Nanobody mutations at a helical site on a carrier domain

The target, a carrier domain-containing protein from the FCB group of bacteria, presented a mixed chemical problem. Its largely helical site placed exposed leucines and isoleucines among glutamates, arginines and asparagines, so a binder had to cover nonpolar surface while accommodating charged and polar neighbours.

Target sequence: MATGTWEKLRMLVSKQFSIHQRHIKPDTNIYADLGADELDILNLSIRVEETFNIHIPNEKLATLRGRAEGIVALIATLSCEQRPARTLGTLNSQGK

Starting nanobody (VHH): DVQLVESGGGSVQAGGSLRLSCAASGRISSFSVMAWFRQAPGKEREFVVAILLSRGKTSYADSVKGRFTISVDNAKDTVYLQMNSLKPEDTAVYYCAAMQSRPVTRSAFRYWGLGTQVTVSS

Co-folded model of the target and the binder:
């Protein structure tokens, strides 16, 4: 799990839900443990997108309702997929 | 001030469809989030769906997911709620709501329509 990504996510969750960071662990469930509602998930998605400069597709928003480590994994995946394309990078296997 | 006016409510048998409209008297681009809420007799007003206007991001209540779809026509400053596979438990007054601020919370919705009645008979 990327240390910088985890620490940033933990801070966002801490601020939004008014929970001390020490209580937010990789297995913390945003919905079940923190009592998030549908608007909280929407708000968290906005803050994650802004902080990590990614787009979270609507079909992946359910991940934000789950365990924090799953959210970190989603952020890492989207950050990799959505890195600005170069002619030689994402769709071209020549000379990476 | 911007006013929100709902229309499209009515009576339908279970399994039927209705499309609600929420027309804004001003530019919906001034809002950050628009949403539908509903209230059945004797119950608290409950969240149905919201859309973040800048990015089209949506969040649905579990009870309506897969059956209801929110959409936006920016040119007409109108938000729609397509309701399919309607059930008697969907019977309620449906309210359009909007907010201009962040963070996105239930208490931030300061603009409300007067509601439109939806009745689903078995």
């Amino acid at each position: 799990m990327a240390t910088g990504t985890w620490e940033k996510l933990r801070m966002l969750v801490s601020k939004q839900f008014s929970i001390h960071q020490r209580h937010i662990k990789p297995d913390t469930n945003i919905y079940a443990d923190l009592g998030a509602d549908e608007l909280d998930i929407l708000n968290l998605s906005i803050r994650v997108e802004e902080t990590f400069n990614i787009h979270i597709p609507n079909e992946k928003l359910a991940t934000l309702r789950g365990r924090a480590e799953g959210i970190v994994a989603l952020i890492a995946t989207l950050s990799c997929e959505q890195r600005p394309a170069r002619t030689l990078g994402t769709l071209n296997s020549q000379g990476k | 001030d911007v006013q929100l006016v709902e229309s499209g409510g009515g009576s339908v048998q279970a399994g039927g469809s209705l499309r609600l409209s929420c027309a804004a008297s001003g530019r919906i681009s001034s809002f950050s989030v628009m949403a539908w809420f509903r209230q059945a007799p004797g119950k608290e007003r409950e969240f149905v769906v919201a859309i973040l206007l800048s990015r089209g991001k949506t969040s649905y209540a579990d009870s309506v997911k897969g059956r209801f779809t929110i959409s936006v026509d920016n040119a007409k400053d109108t938000v729609y709620l397509q309701m399919n596979s309607l059930k008697p438990e969907d019977t309620a007054v449906y309210y359009c709501a909007a907010m201009q601020s962040r963070p996105v919370t239930r208490s931030a919705f300061r603009y409300w329509g007067l509601g439109t009645q939806v009745t689903v008979s078995s």

All structures and outcomes here came from computational prediction rather than measurement, and real binding may differ. Residues are numbered sequentially along each chain, without an antibody numbering scheme.

In the starting model, the binder's CDR2 lay against target Leu42 and Ile46 and reached Glu49 and Asn58, while CDR3 met target Leu39, Asn43 and Glu50. From the binder's framework, Phe47 rested on target Glu38 and Leu39, and Asp62 paired with target Arg65. Each variant was made from the current lead, initially this design, and compared with it.

1. Mutating Leu52 to Pro in CDR2 gave a much poorer predicted binder. The leucine had rested against target Ile46, but with proline the nanobody could not be placed reliably on the target. Proline lacks a backbone NH and restricts the chain, so it may have distorted the loop.

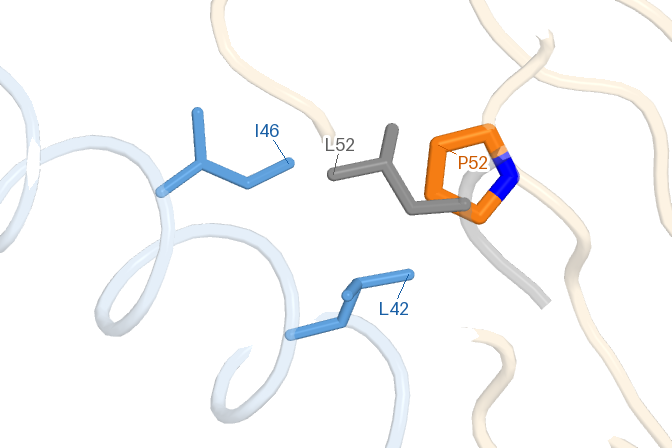
Binder Leu52 to Pro near target Leu42 and Ile46, with the old side chain gray, the new one orange and target residues blue. Dashes in these pictures mark polar contacts in a single prediction; the discussion ignores those that don't recur across predictions.

2. Arg102 to Gly and Arg106 to Glu, both in CDR3, were together predicted to impair binding. Arg102 had formed a salt bridge with target Glu50 while lying near the like charge of target Arg47; glycine made no consistent contact. Position 106 only grazed target Leu39 before and after. The nanobody also shifted on the target, and neither mutation could be singled out as the cause.

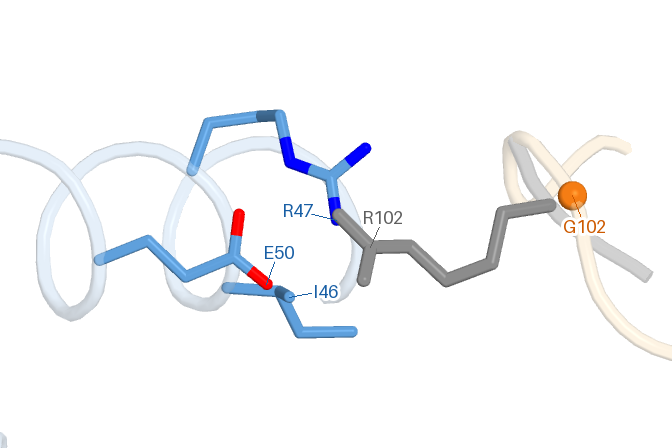
Binder Arg102 to Gly, with target Ile46, Arg47 and Glu50.

3. With Thr58 to Phe in CDR2, predicted binding was improved. The backbone hydrogen bond to target Asn58 remained, and the new ring lay against that same residue, probably adding useful buried surface. Nearby, binder Arg55 gained contact with target Ile46, Ser59 reached target Leu42, and Lys57 traded its packing on target Leu42 for Glu49. This variant became the current lead.

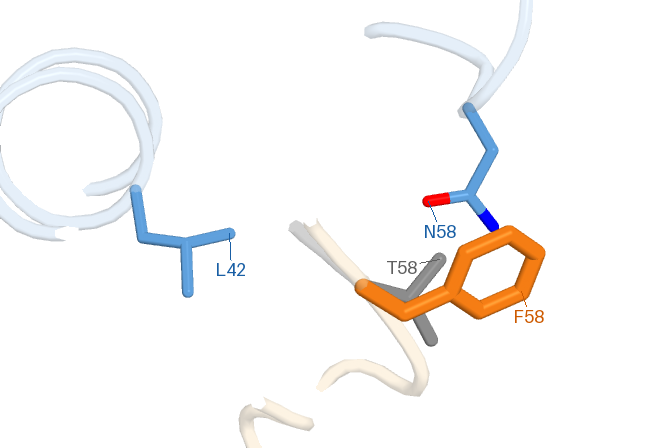
Binder Thr58 to Phe, with target Leu42 and Asn58.

4. Ser59 to Ile in CDR2 produced a better predicted binder. Serine had touched target Glu38 and Leu42, whereas isoleucine met Glu38 and Ile41. A larger hydrocarbon side chain plausibly suited this nonpolar stretch of helix. Binder Lys57 returned to target Leu42 and stopped packing against Glu49, and Arg55 left target Ile46. Ile59 joined Phe58 in the current lead.

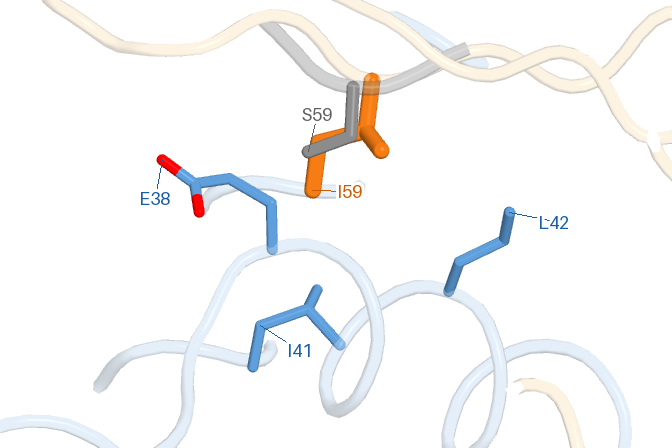
Binder Ser59 to Ile, with target Glu38, Ile41 and Leu42.

5. Ile59 to Leu was predicted to impair binding. Leucine kept the contacts with target Glu38 and Ile41 and added Leu42, but binder Lys57 lost its own contact with Leu42, and Arg102 moved away from target Arg47. The two isomers are similarly hydrophobic, so shape probably mattered, although the contacts did not clearly explain the loss. Ile59 stayed.

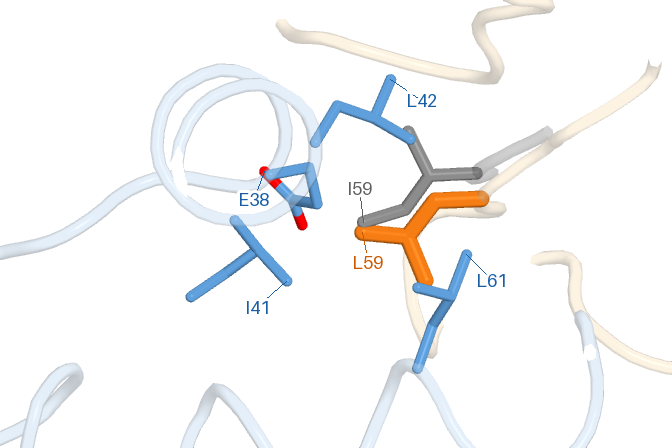
Binder Ile59 to Leu, with target Glu38, Ile41, Leu42 and Leu61.

6. When Ile59 to His was combined with Val104 to Met in CDR3, predicted binding was sharply reduced. Histidine touched target Glu38, Ile41 and Leu42. Methionine kept valine's packing and backbone hydrogen bond with target Asn43 but left Leu39 for Leu42 and Ile46. Binder Arg102 again drew away from target Arg47. Either a polar ring on nonpolar surface or the lost Leu39 contact could have been costly, and both mutations were dropped.

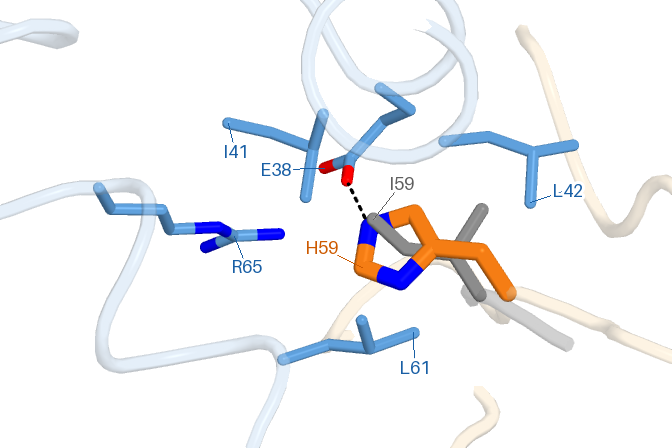
Binder Ile59 to His, with target Glu38, Ile41, Leu42, Leu61 and Arg65.

7. Lys57 to Ile in CDR2 made the nanobody a poorer predicted binder. Lysine had laid its hydrocarbon stem across target Leu42 and Leu61, while forming a salt bridge with Glu49 and a hydrogen bond to the backbone of Ile56. Isoleucine preserved only the nonpolar contacts. Its short, branched side chain apparently could not reach as far as Glu49, and Lys57 was retained.

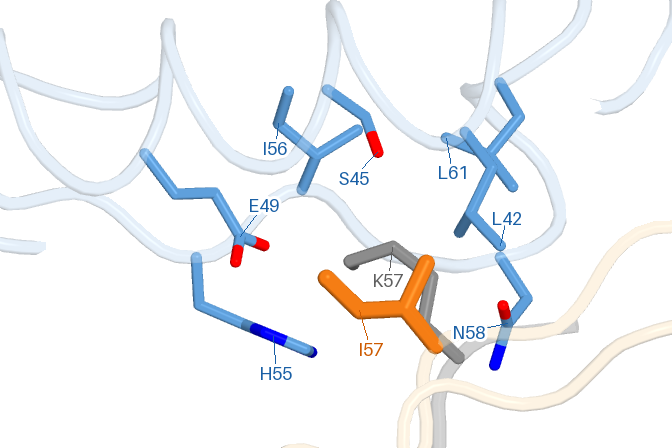
Binder Lys57 to Ile, with target Leu42, Glu49, Ile56 and Leu61.

8. Ile59 to Tyr, together with Pro103 to Gln in CDR3, left predicted binding essentially unchanged. Tyrosine extended beyond target Glu38 and Ile41 to Leu42 and Leu61. Glutamine, like proline, only brushed target Asn43 and Arg47. Binder Arg55 regained target Ile46, and binder Lys65 moved away from the like charge of target Arg65. The broader contact brought no net gain, though the mutations could have offset each other. Neither was kept.

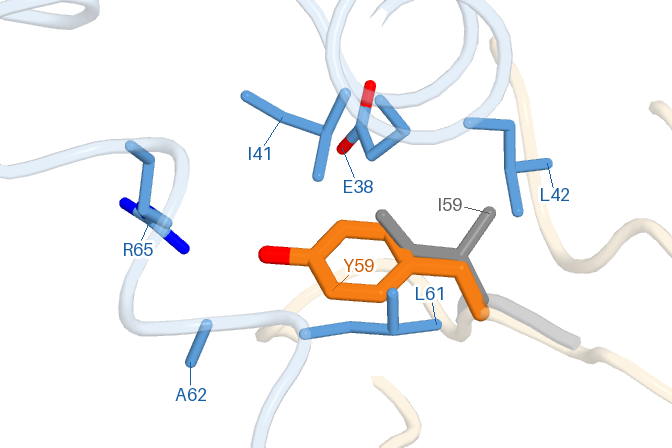
Binder Ile59 to Tyr, with target Glu38, Ile41, Leu42, Leu61 and Arg65.

9. Arg106 to Asn in CDR3 was predicted to impair binding severely. Arginine had only skimmed target Leu39, and asparagine made similarly faint contact with Leu39 and Asp37. Binder Arg102 also ceased to lie near target Arg47. These small differences did not explain so large a loss. Arg106 may have supported the loop or offered a favorable charge near an acidic patch, and it remained in place.

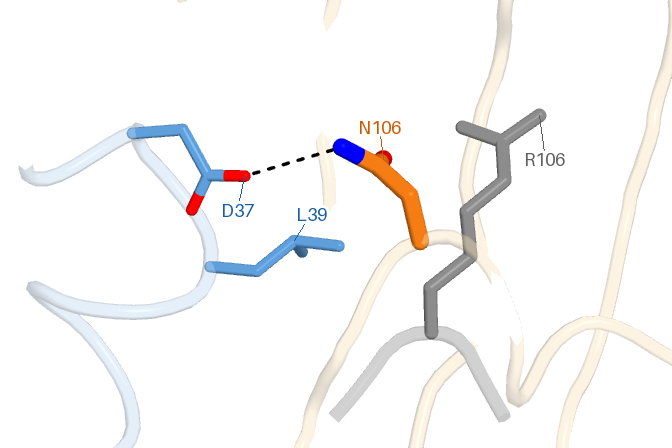
Binder Arg106 to Asn, with target Asp37 and Leu39.

10. Predicted binding was about the same after Ala50 to Gly in CDR2. The alanine methyl had sat at the edge of contact with target Leu39 and Leu42, and glycine remained marginally near Leu42 alone. Binder Lys65 moved away from target Arg65. The methyl seemed to contribute little, and the current lead kept Ala50.

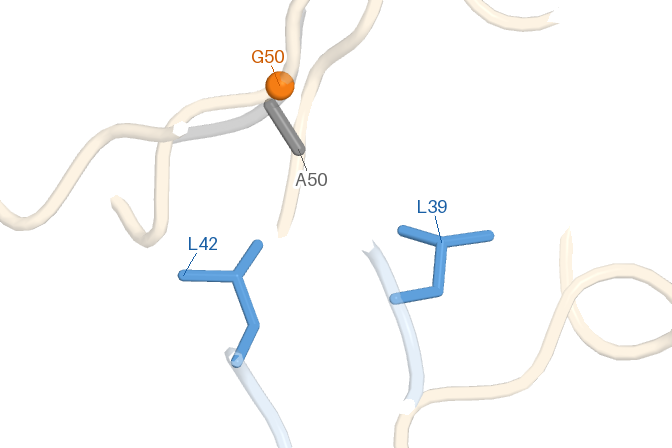
Binder Ala50 to Gly, with target Leu39 and Leu42.

11. Lys57 to Met had little effect on predicted binding. Methionine gave up the salt bridge with target Glu49, the hydrogen bond to Ile56 and the contact with Leu42, and instead lay along Ser45, Glu49 and Leu61. Set beside the isoleucine variant, this suggested that a long, flexible side chain mattered more here than the positive charge itself. Lysine stayed in the current lead.

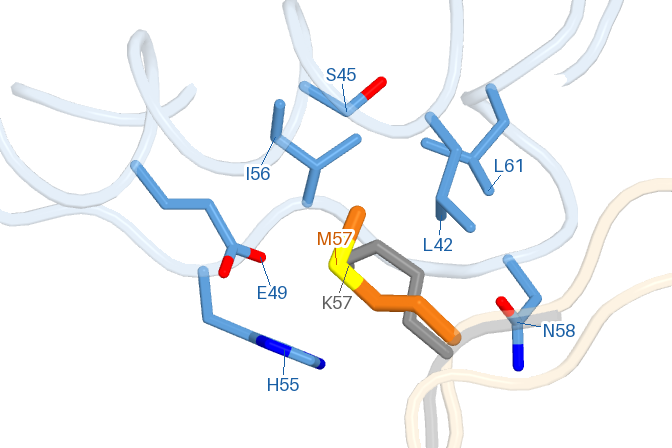
Binder Lys57 to Met, with target Leu42, Ser45, Glu49, Ile56 and Leu61.

12. Phe58 to Tyr gave a comparable predicted binder. Both rings rested on target Asn58, and both residues hydrogen-bonded to it through the backbone. The added hydroxyl found no new partner on the target and was not adopted.

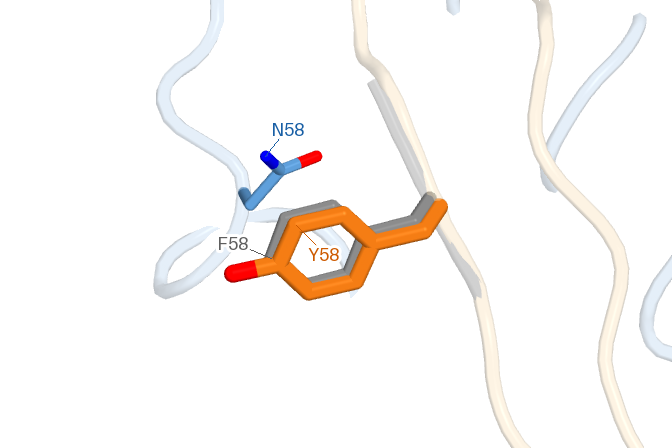
Binder Phe58 to Tyr, with target Asn58.

13. With Arg102 to His, predicted binding was effectively unchanged. Histidine only grazed target Ile46, losing both the salt bridge with Glu50 and the unfavorable proximity to Arg47. The attraction and repulsion may have roughly cancelled. Arg102 was retained, but loss of its salt bridge now seemed an insufficient explanation for variant 2.

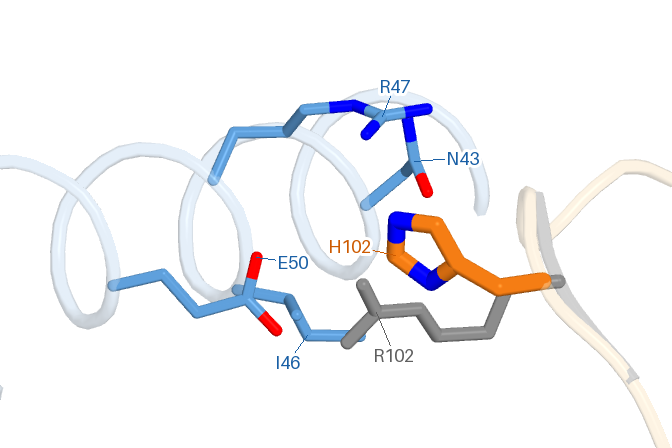
Binder Arg102 to His, with target Ile46, Arg47 and Glu50.

14. Leu52 to Phe and Pro103 to Val were jointly predicted to improve binding. Phenylalanine took over the contact with target Ile46, while valine stayed on the fringe of target Asn43 and Arg47. Binder Arg55 and Lys57 both closed onto Ile46, the backbone of Arg102 gained a hydrogen bond to target Arg47, and binder Lys65 moved away from target Arg65. Fuller burial of Ile46 or a less constrained CDR3 could have helped, but the two were not separated. Both mutations entered the current lead.

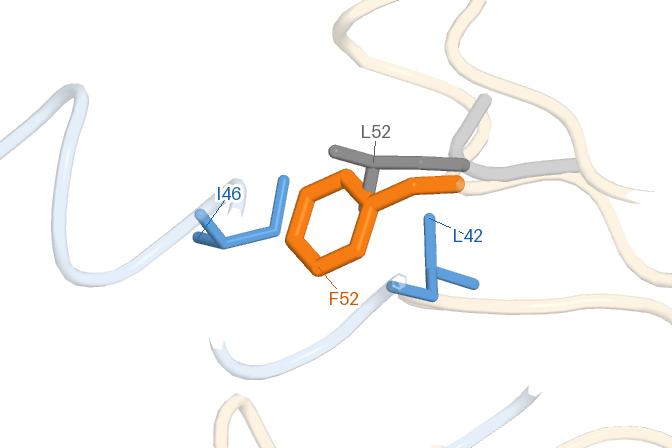
Binder Leu52 to Phe, with target Leu42 and Ile46.

15. Ala50 to Arg resulted in a far poorer predicted binder. Alanine had sat just within reach of target Leu39 and Leu42; with arginine, no dependable binding arrangement emerged. Since glycine had been tolerated, the likely problem was a bulky, charged group forced into a small nonpolar space. The mutation was discarded.

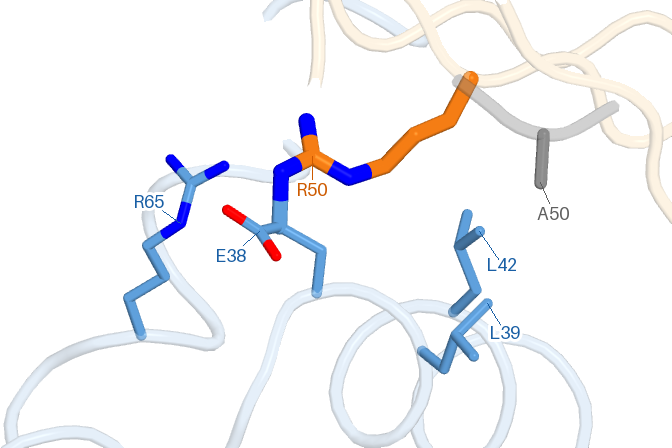
Binder Ala50 to Arg, with target Glu38, Leu39, Leu42 and Arg65.

16. Val103 to Glu made no appreciable difference to predicted binding. Where valine had hardly reached target Asn43 and Arg47, glutamate formed a hydrogen bond with the first and a salt bridge with the second. Binder Arg106 also settled against target Leu39. The cost of stripping water from the charged groups may have offset these gains, and Val103 stayed.

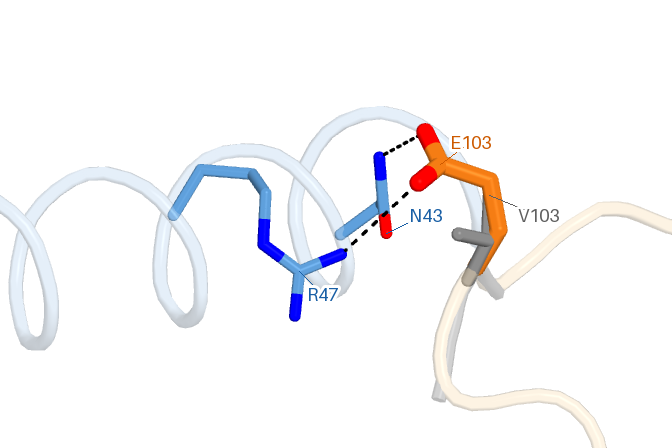
Binder Val103 to Glu, with target Asn43 and Arg47.

17. Phe58 to Tyr, now in the lead carrying Phe52 and Val103, again left predicted binding about the same. The ring contact and backbone hydrogen bond with target Asn58 persisted, and binder Arg106 came to rest on target Leu39. The hydroxyl still appeared to add nothing, so Phe58 remained.

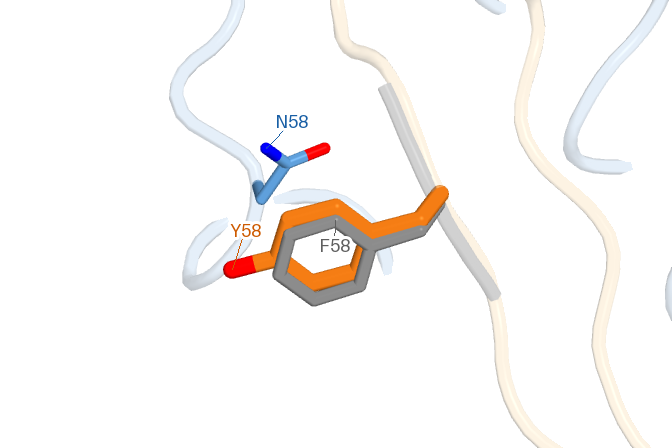
Binder Phe58 to Tyr, with target Asn58.

The best design overall was variant 14, carrying Leu52 to Phe, Thr58 to Phe, Ser59 to Ile and Pro103 to Val. It was a much better predicted binder than the starting nanobody, and its interface was modelled with confidence.

Final sequence: DVQLVESGGGSVQAGGSLRLSCAASGRISSFSVMAWFRQAPGKEREFVVAIFLSRGKFIYADSVKGRFTISVDNAKDTVYLQMNSLKPEDTAVYYCAAMQSRVVTRSAFRYWGLGTQVTVSS

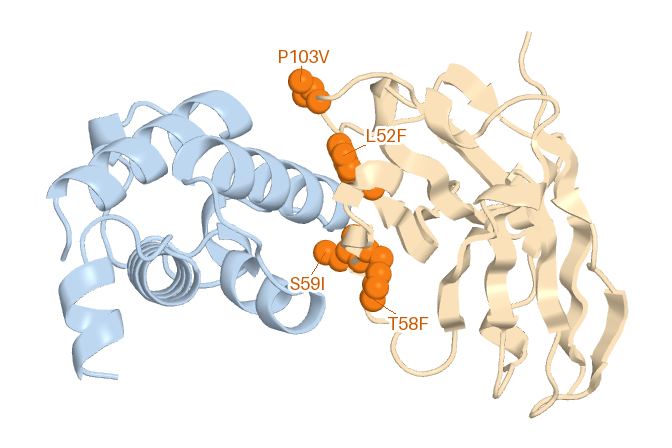
The whole final complex, with the target pale blue, the binder pale orange and side chains that differ from the start as orange spheres.

The predictions favored a binder whose CDR2 covered the target's nonpolar helical surface with well-fitted side chains. They supported an aromatic ring at binder position 58 against target Asn58, and isoleucine at 59 against target Glu38, Ile41 and Leu42. Position 57 suited a long, flexible lysine or methionine running from target Leu61 to Glu49. Phenylalanine at 52, over target Ile46, was favored in combination with valine at 103. Around this core, binder Phe47, Val104 and Phe109 covered target Leu39, Arg55 paired with target Glu49 and Glu50, and Asp62 paired with target Arg65, though none of these was mutated alone.

The predictions argued against proline at binder position 52, a bulky charged residue at 50, isoleucine at 57, leucine at 59 and the pairing of His59 with Met104. They also favored keeping Arg106 despite its slight contact with the target. Individual salt bridges at 57, 102 and 103 could be lost or gained with little predicted effect, which suggested that this target rewarded side-chain fit more than additional charge pairs.